Fitting a nanobody to an acyl carrier protein

At one edge of this site sits a serine, of the kind acyl carrier proteins use to anchor the arm that holds their cargo. Our target is an acyl carrier protein from Pseudomonadota, and our binder is a nanobody.

Target sequence: MNASDLDKVRGFVAGMLRDHDDHGAFSDSESLIKVGRLDSLSVVKLVTFLEGDFAVDFGEVEFDPQRLDSVNGIAAVIEEYRALH

Starting nanobody: QVQLVESVGGLVQPGDSLRLSCAASGPKFRGYSIAWFRQVPGKEREFVSHIHITGLTQYADSVEGRFTISRDSAKRTVYLQMNTLAPEDTAAYYCAALRPRADLDIRPSDMESWGQGTLVTVSS

A model of the two together, with the target as the first chain:
Amino acid sequence: MNASDLDKVRGFVAGMLRDHDDHGAFSDSESLIKVGRLDSLSVVKLVTFLEGDFAVDFGEVEFDPQRLDSVNGIAAVIEEYRALH
Amino acid sequence: QVQLVESVGGLVQPGDSLRLSCAASGPKFRGYSIAWFRQVPGKEREFVSHIHITGLTQYADSVEGRFTISRDSAKRTVYLQMNTLAPEDTAAYYCAALRPRADLDIRPSDMESWGQGTLVTVSS
């Protein structure tokens, strides 16, 4: 994944964290959902973001919240979808 | 295009339970959220319940606590369990499919596909 796409993912995650009044730093490998920094509504927003900005189709790539738990996990889902197309 | 078929509804008494199913066919079913609407003749379709692809559920105030929506992805089926039915629940029930949405305002115009509808009658 190129740096521009990664920055877009990081920016979206940072935005969701700010919406939860969480201004803490995060790394690309850091757990976000399992540790409670993002909630179930955040996961819904993330799905919408992936479909809108990266054209990911969750009819073709199985939705799994454990895979979406970090920036790196999100990037891997995008790359899996791209490999199918 | 997802195609949807509702189970046969029925005639029941007040206080009874009934479970509707919505069987989906077509590719990419897992990528669609499913909603239930209901309609009394001469009125607009009314939102009943919604299940997002993430599993998050929503209910209209009029049915919350009485109705439960669930999904069985292996069977490609969404269920609506209707408990404590009352005459005001009498309607044609429709399942419908939509692209996943972040907002909670689920409207008939947002639906990509509709089932044929099934009649549920609760006697008075």

The site runs along a helix from that serine, the target's Ser40, to Glu51, and continues into an acidic loop from Asp57 to Phe63. Numbering is sequential along each chain and follows no antibody scheme. Every change is made in the nanobody, and the residues it touches belong to the target. All structures and binding effects here come from computation, with nothing measured.

1. The first mutant changes Thr54 to Tyr and Ala102 to Tyr. In CDR2, Thr54 rests against the target's Val43, Val44 and Phe63. In CDR3, Ala102 touches Lys45 and Thr48 and makes a backbone hydrogen bond to the latter. Here the pair sharply lowers predicted binding. No reliable pose emerges, so the new contacts are unknown, but either ring may be too large for its spot.

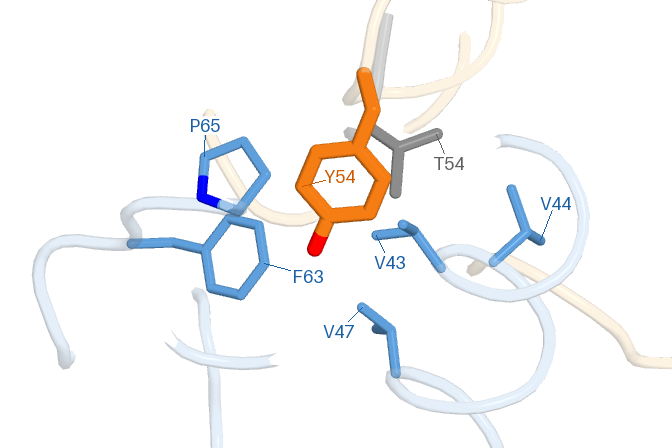
Thr54 to Tyr near the target's Val43, Val44 and Phe63, with the old side chain gray, the new one orange and target residues blue. Here and below, any dashes link polar atoms that lie close in one sampled model; a bond that most other predictions lack is treated as absent in the text.

2. Next come Lys28 to His and Arg99 to Tyr. Lys28, in CDR1, forms salt bridges with the target's Asp57 and Glu60, while Arg99, in CDR3, grazes Glu51 and Asp57. For this mutant, predicted affinity falls far below that of the starting design. The model cannot place it with confidence. Removing two positive charges beside an acidic surface is a plausible cause.

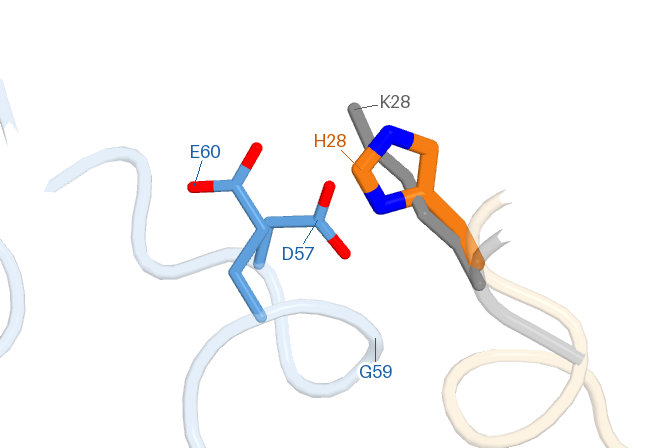
Lys28 to His beside the target's Asp57, Gly59 and Glu60.

3. This mutant takes Lys28 to Tyr and Arg30 to Tyr, replacing the salt-bridging lysine and a CDR1 neighbor that brushes the target's Phe58, Gly59 and Glu62. Judged against the start, it confers much weaker predicted binding. Its position is uncertain, and neutral rings are probably poor substitutes for cations along this acidic loop.

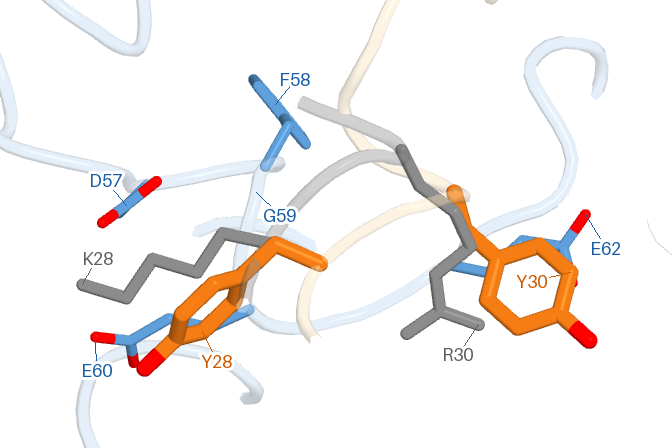
Lys28 to Tyr and Arg30 to Tyr along the target's Asp57, Phe58, Gly59, Glu60 and Glu62.

4. Now we change His52 to Tyr and Arg99 to His. His52, in CDR2, lies on the target's Val44 and Val47, and Arg99 skims Glu51 and Asp57. Predicted affinity decreases steeply, with no dependable pose. Tyrosine may crowd the valines, or the shorter, mostly neutral histidine may fail to replace arginine.

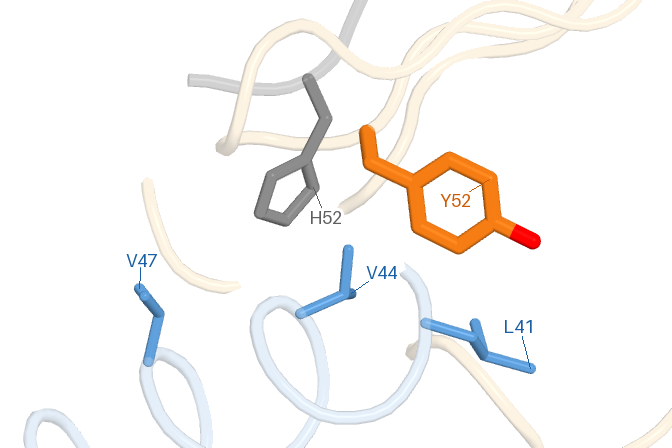
His52 to Tyr near the target's Leu41, Val44 and Val47.

5. This mutant combines Ile53 to Ser, Leu56 to Ala, Arg99 to Gly and Arg101 to Lys. In CDR2, Ile53 contacts the target's Val47 and Phe58, and Leu56 contacts Val44. Arg99 is only lightly engaged, as is Arg101, beside Val44 and Thr48. Grafting these onto the starting design greatly loosens its predicted grip and leaves the pose unresolved. Trimming two hydrophobic side chains could cost packing, though any of the changes may contribute.

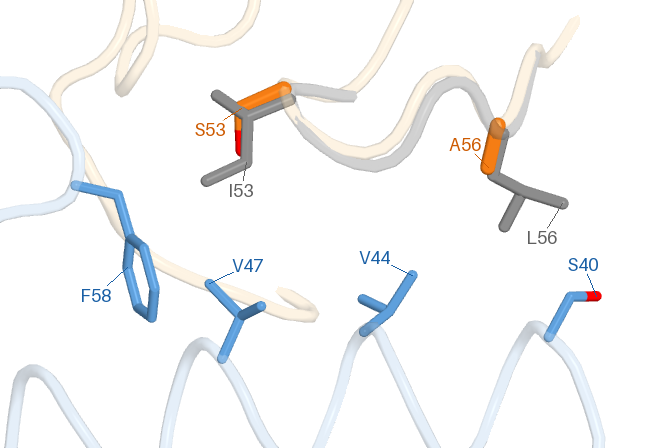
Ile53 to Ser and Leu56 to Ala, laid onto the earlier design's pose, near the target's Ser40, Val44, Val47 and Phe58.

6. Here we try Gly31 to Ala and Arg99 to Tyr. Gly31, in CDR1, just reaches the target's Phe58 and Gly59, and Arg99 sits near Glu51 and Asp57. The modelled interface is far worse than the starting one, with no trustworthy pose. The lost charge may matter, or CDR1 may need backbone angles that come easily only to glycine.

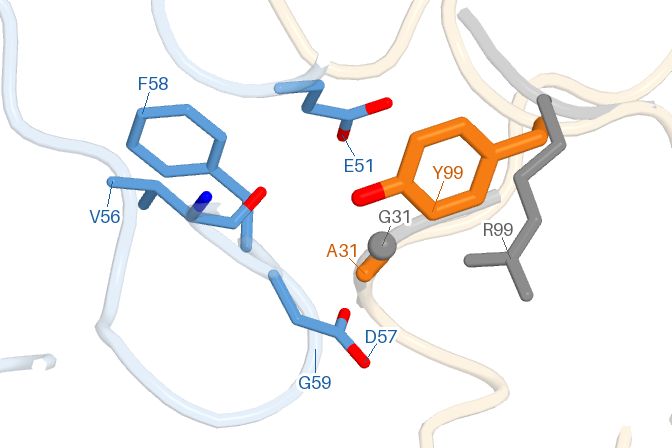
Gly31 to Ala and Arg99 to Tyr, laid onto the earlier design's pose, near the target's Glu51, Asp57, Phe58 and Gly59.

7. The next pair is Gly31 to Met and Pro100 to Val. Gly31 makes glancing contact with the target's loop, while Pro100, in CDR3, leans on Val47 and Glu51. Here the changes strongly lower predicted binding. The nanobody finds no clear position, perhaps because there is little room for methionine or because valine reshapes CDR3.

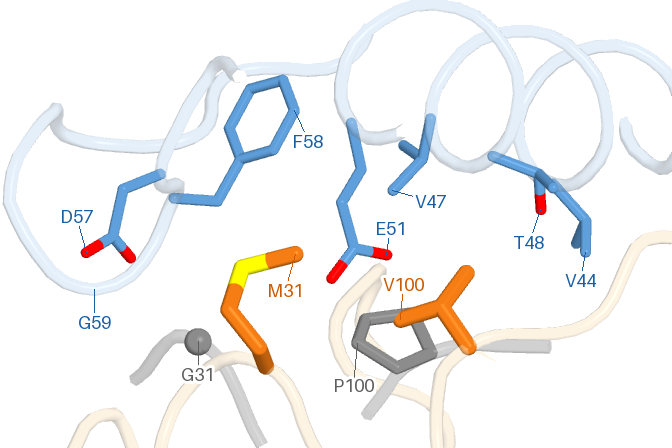
Gly31 to Met and Pro100 to Val near the target's Val47, Glu51, Phe58 and Gly59.

8. We change Ile53 to Ser and Arg101 to Leu. Ile53 sits against the target's Val47 and Phe58, whereas Arg101 hardly meets Val44 and Thr48. For this mutant, expected affinity falls a long way, and no convincing pose appears. A small polar serine seems ill suited to those hydrophobic partners, although its effect is not isolated.

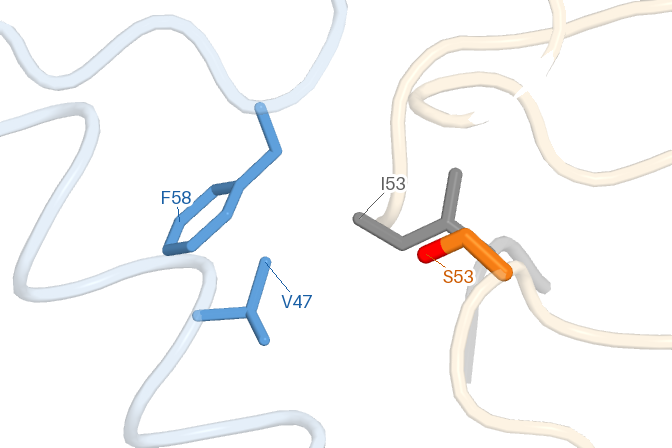
Ile53 to Ser beside the target's Val47 and Phe58.

9. This mutant takes Arg101 to Ser and Ala102 to Glu. Arg101 grazes the target's Val44 and Thr48, and Ala102 touches Lys45 and Thr48. Judged against the start, the pair confers improved predicted binding, making this the best design so far. Ser101 remains marginal. Glu102 keeps the packing and backbone hydrogen bond with Thr48 but loses Lys45, and Pro100 comes off Val47. These contacts do not explain the gain, though less positive charge near Lys45 might help.

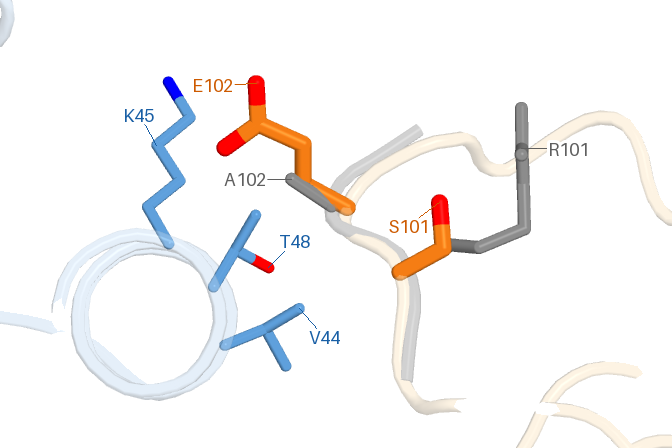
Arg101 to Ser and Ala102 to Glu near the target's Val44, Lys45 and Thr48.

10. On that background we try Gly31 to His, Ile53 to Lys, Arg99 to Pro and Ser101 to Asn. Arg99 now forms salt bridges with the target's Glu51 and Asp57, Ile53 rests on Val47 and Phe58, and the other two make only faint contact. Predicted affinity decreases sharply relative to the best design so far, and the pose is undetermined. Proline cannot make those bridges, and lysine brings charge to a hydrophobic spot, so there are several suspects.

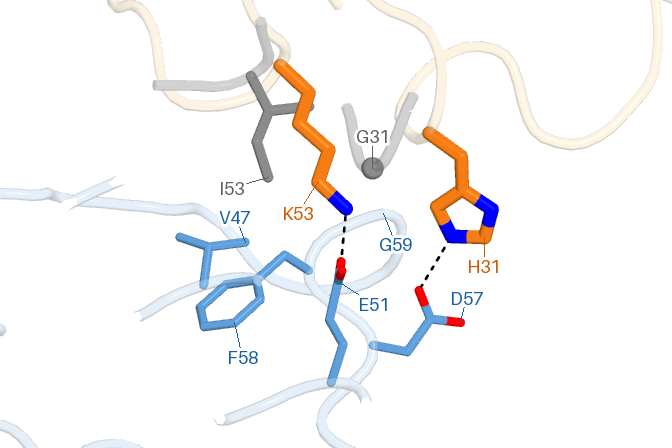
Gly31 to His and Ile53 to Lys near the target's Val47, Asp57, Phe58 and Gly59.

11. Next are Thr57 to Ile, Pro100 to Asn, Glu102 to Asp and Pro108 to Glu. Pro100 touches the target's Glu51 and Glu102 holds Thr48, while the nanobody's Thr57 and Pro108 have no steady partners. Grafting these on improves the predicted grip, and all four carry forward. Asn100 adds a hydrogen bond to Glu51. Asp102 lies against Lys45 and Thr48 without the backbone bond, Arg99 loses its bridge to Asp57, and Ile57 and Glu108 stay disengaged. The new hydrogen bond may help, but the credit cannot be assigned.

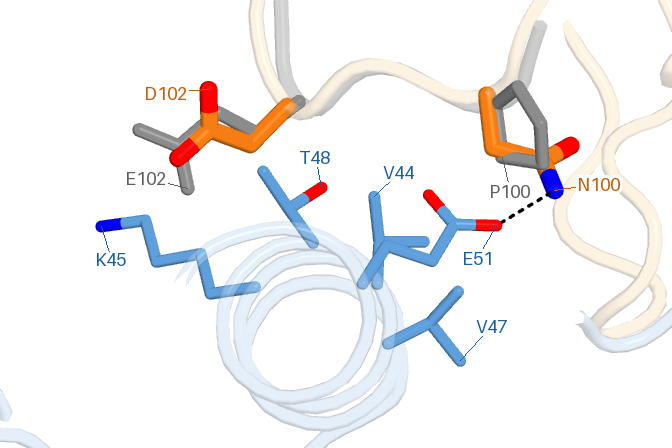
Pro100 to Asn and Glu102 to Asp near the target's Lys45, Thr48 and Glu51.

12. We now change Lys28 to His and Asp102 to Glu. Lys28 pairs with the target's Asp57 and Glu60, and Asp102 touches Lys45 and Thr48. The modelled interface is much worse than that of the best design so far. His28 hydrogen-bonds to Asp57 and touches Glu60, but both salt bridges are gone. Glu102 regains the backbone bond to Thr48 and loses Lys45, while His52 leaves Val47. Since Glu102 featured in an earlier gain, the missing lysine looks the likelier cause.

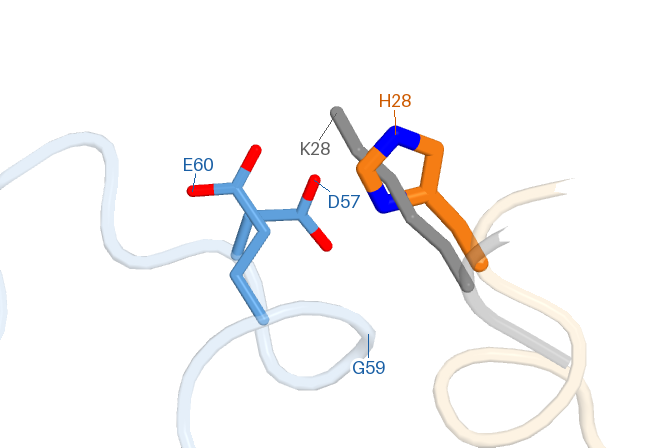
Lys28 to His beside the target's Asp57, Gly59 and Glu60.

13. This mutant has Arg30 to Lys and His52 to Glu. Arg30 rests on the target's Glu62, and His52 covers Val44 and Val47. Here the changes lower predicted binding by a wide margin. Lys30 gains a salt bridge to Glu62, but Glu52 only grazes Val44, and Ile53 trades Val47 for Phe63. Putting a carboxylate over the valines probably costs more than the new bridge returns.

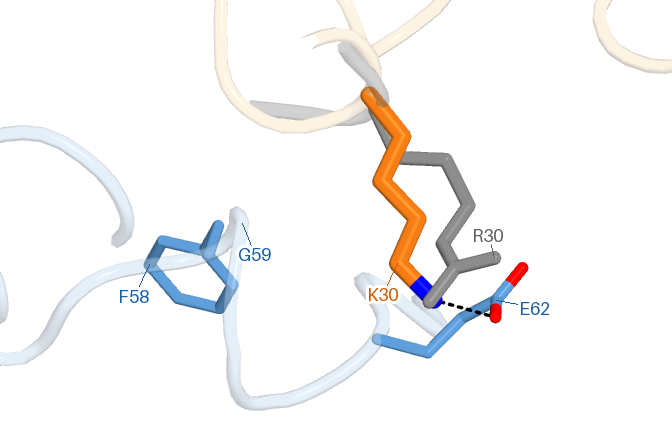
Arg30 to Lys near the target's Phe58, Gly59 and Glu62.

14. We try Asn100 to Pro and Met111 to Phe. Asn100 hydrogen-bonds to the target's Glu51, and Met111, in CDR3, has no lasting contact. For this mutant, predicted affinity falls far below the best design so far. Pro100 scarcely reaches Glu51 and His52 loses Val47, although Arg99 picks up a salt bridge to Glu51. Proline's inability to donate a hydrogen bond may matter, but Phe111 could also disturb the loop.

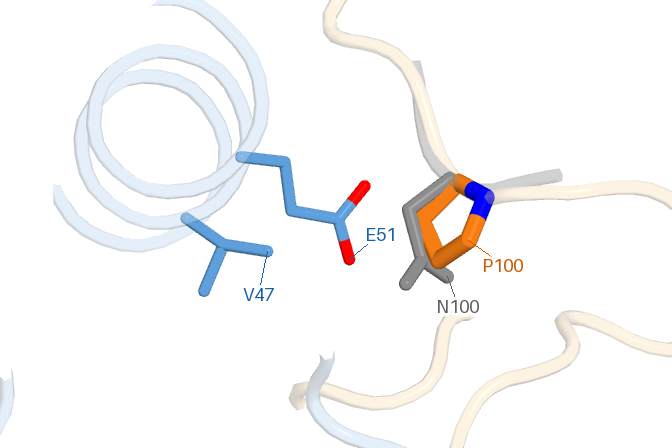
Asn100 to Pro beside the target's Val47 and Glu51.

15. Now come Asn100 to Gln and Asp102 to Val, replacing the hydrogen-bond partner of the target's Glu51 and the residue against Lys45 and Thr48. Judged against the best design so far, they confer improved predicted binding, and both are kept. Gln100 hydrogen-bonds to Thr48 and Glu51 and touches Val47, while Val102 spans Val44, Lys45 and Thr48. Arg99 bridges both Glu51 and Asp57, and Leu56 reaches Ser40, though His52 and Ile53 leave Val47. Glutamine's longer reach and valine's compact nonpolar shape both plausibly suit this helix.

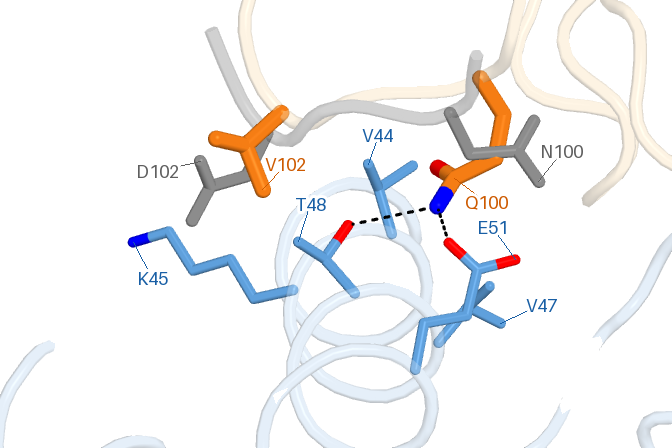
Asn100 to Gln and Asp102 to Val near the target's Val44, Lys45, Val47, Thr48 and Glu51.

16. This mutant changes Leu56 to Phe and Ser101 to Ala. Leu56 lies on the target's Ser40 and Val44, while Ser101 brushes Val44 and Thr48. Predicted affinity decreases relative to the best design so far. Phe56 adds Leu41, Leu104 meets Val44, and Ala101 stays peripheral. However, Arg99 loses its bridge to Glu51, and Gln100 loses Val47 and its bond to Thr48. The extra packing seems to come at the expense of CDR3's hold.

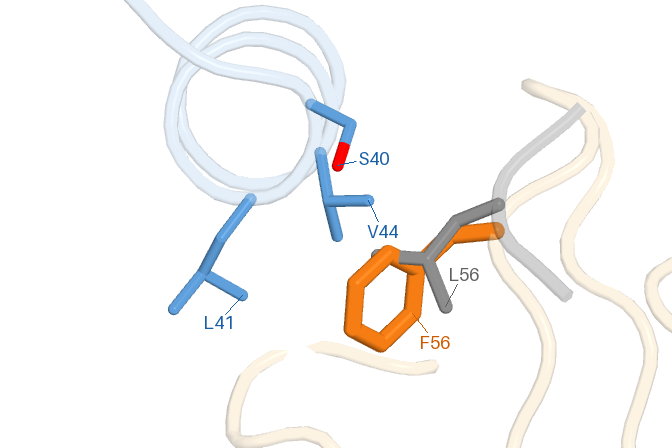
Leu56 to Phe beside the target's Ser40, Leu41 and Val44.

17. We change Gly31 to Phe and Gln100 to Leu. Gly31 skims the target's Phe58 and Gly59, and Gln100 hydrogen-bonds to Thr48 and Glu51. Grafting these onto the best design so far greatly loosens its predicted grip, leaving no reliable pose. Leucine's side chain cannot make those bonds, and phenylalanine may not fit where glycine sat.

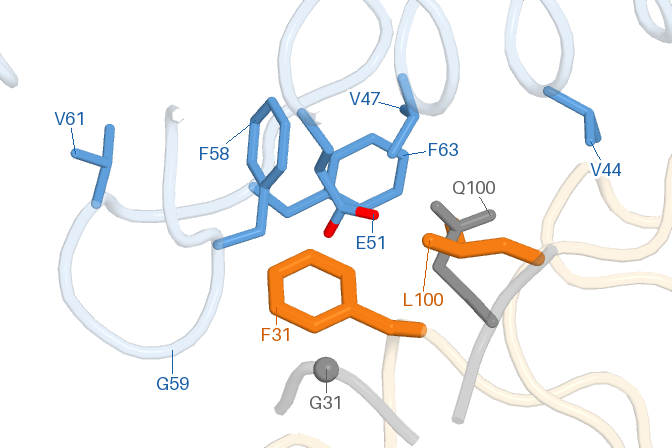
Gly31 to Phe and Gln100 to Leu near the target's Val47, Glu51, Phe58 and Gly59.

The best design overall is mutant 15, which has a confidently modelled interface and is predicted to bind far better than the start. Its net changes are Thr57 to Ile, Pro100 to Gln, Arg101 to Ser, Ala102 to Val and Pro108 to Glu.

Final nanobody: QVQLVESVGGLVQPGDSLRLSCAASGPKFRGYSIAWFRQVPGKEREFVSHIHITGLIQYADSVEGRFTISRDSAKRTVYLQMNTLAPEDTAAYYCAALRQSVDLDIRESDMESWGQGTLVTVSS

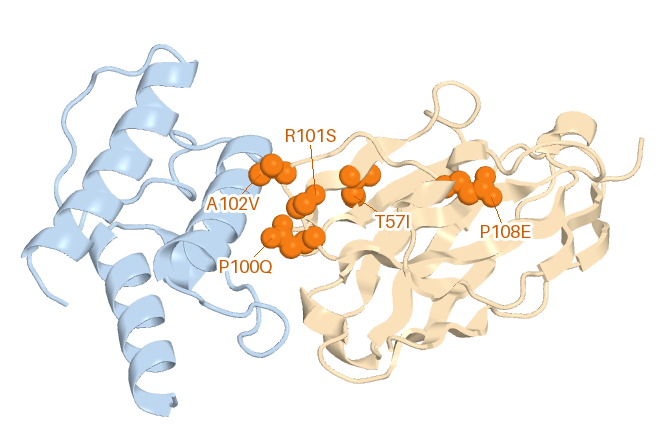
The final complex, with the target pale blue, the nanobody pale orange and side chains that differ from the start as orange spheres.

So what does this target want? No change was tested alone, so the lessons are inferences. Toward its acidic residues, the predictions favor long, positive side chains: the nanobody's Lys28 for Asp57 and Glu60, Arg99 for Glu51 and Asp57, and Arg30 alongside Glu62.

Over the hydrophobic patch formed by the target's Val43, Val44, Val47, Phe58 and Phe63, they favor the original CDR2 set of His52, Ile53, Thr54 and Leu56. Along the helix, they favor a hydrogen-bonding amide at nanobody position 100, with glutamine reaching both Thr48 and Glu51. Position 102 accepts several side chains, and the best design uses a compact valine there.

The predictions argue against removing the nanobody's charges at 28 and 99, replacing Gly31, shrinking Ile53, or putting charge at 52 or 53. They also discourage new aromatic rings at the interface, since every mutant that introduced one is predicted to bind less well.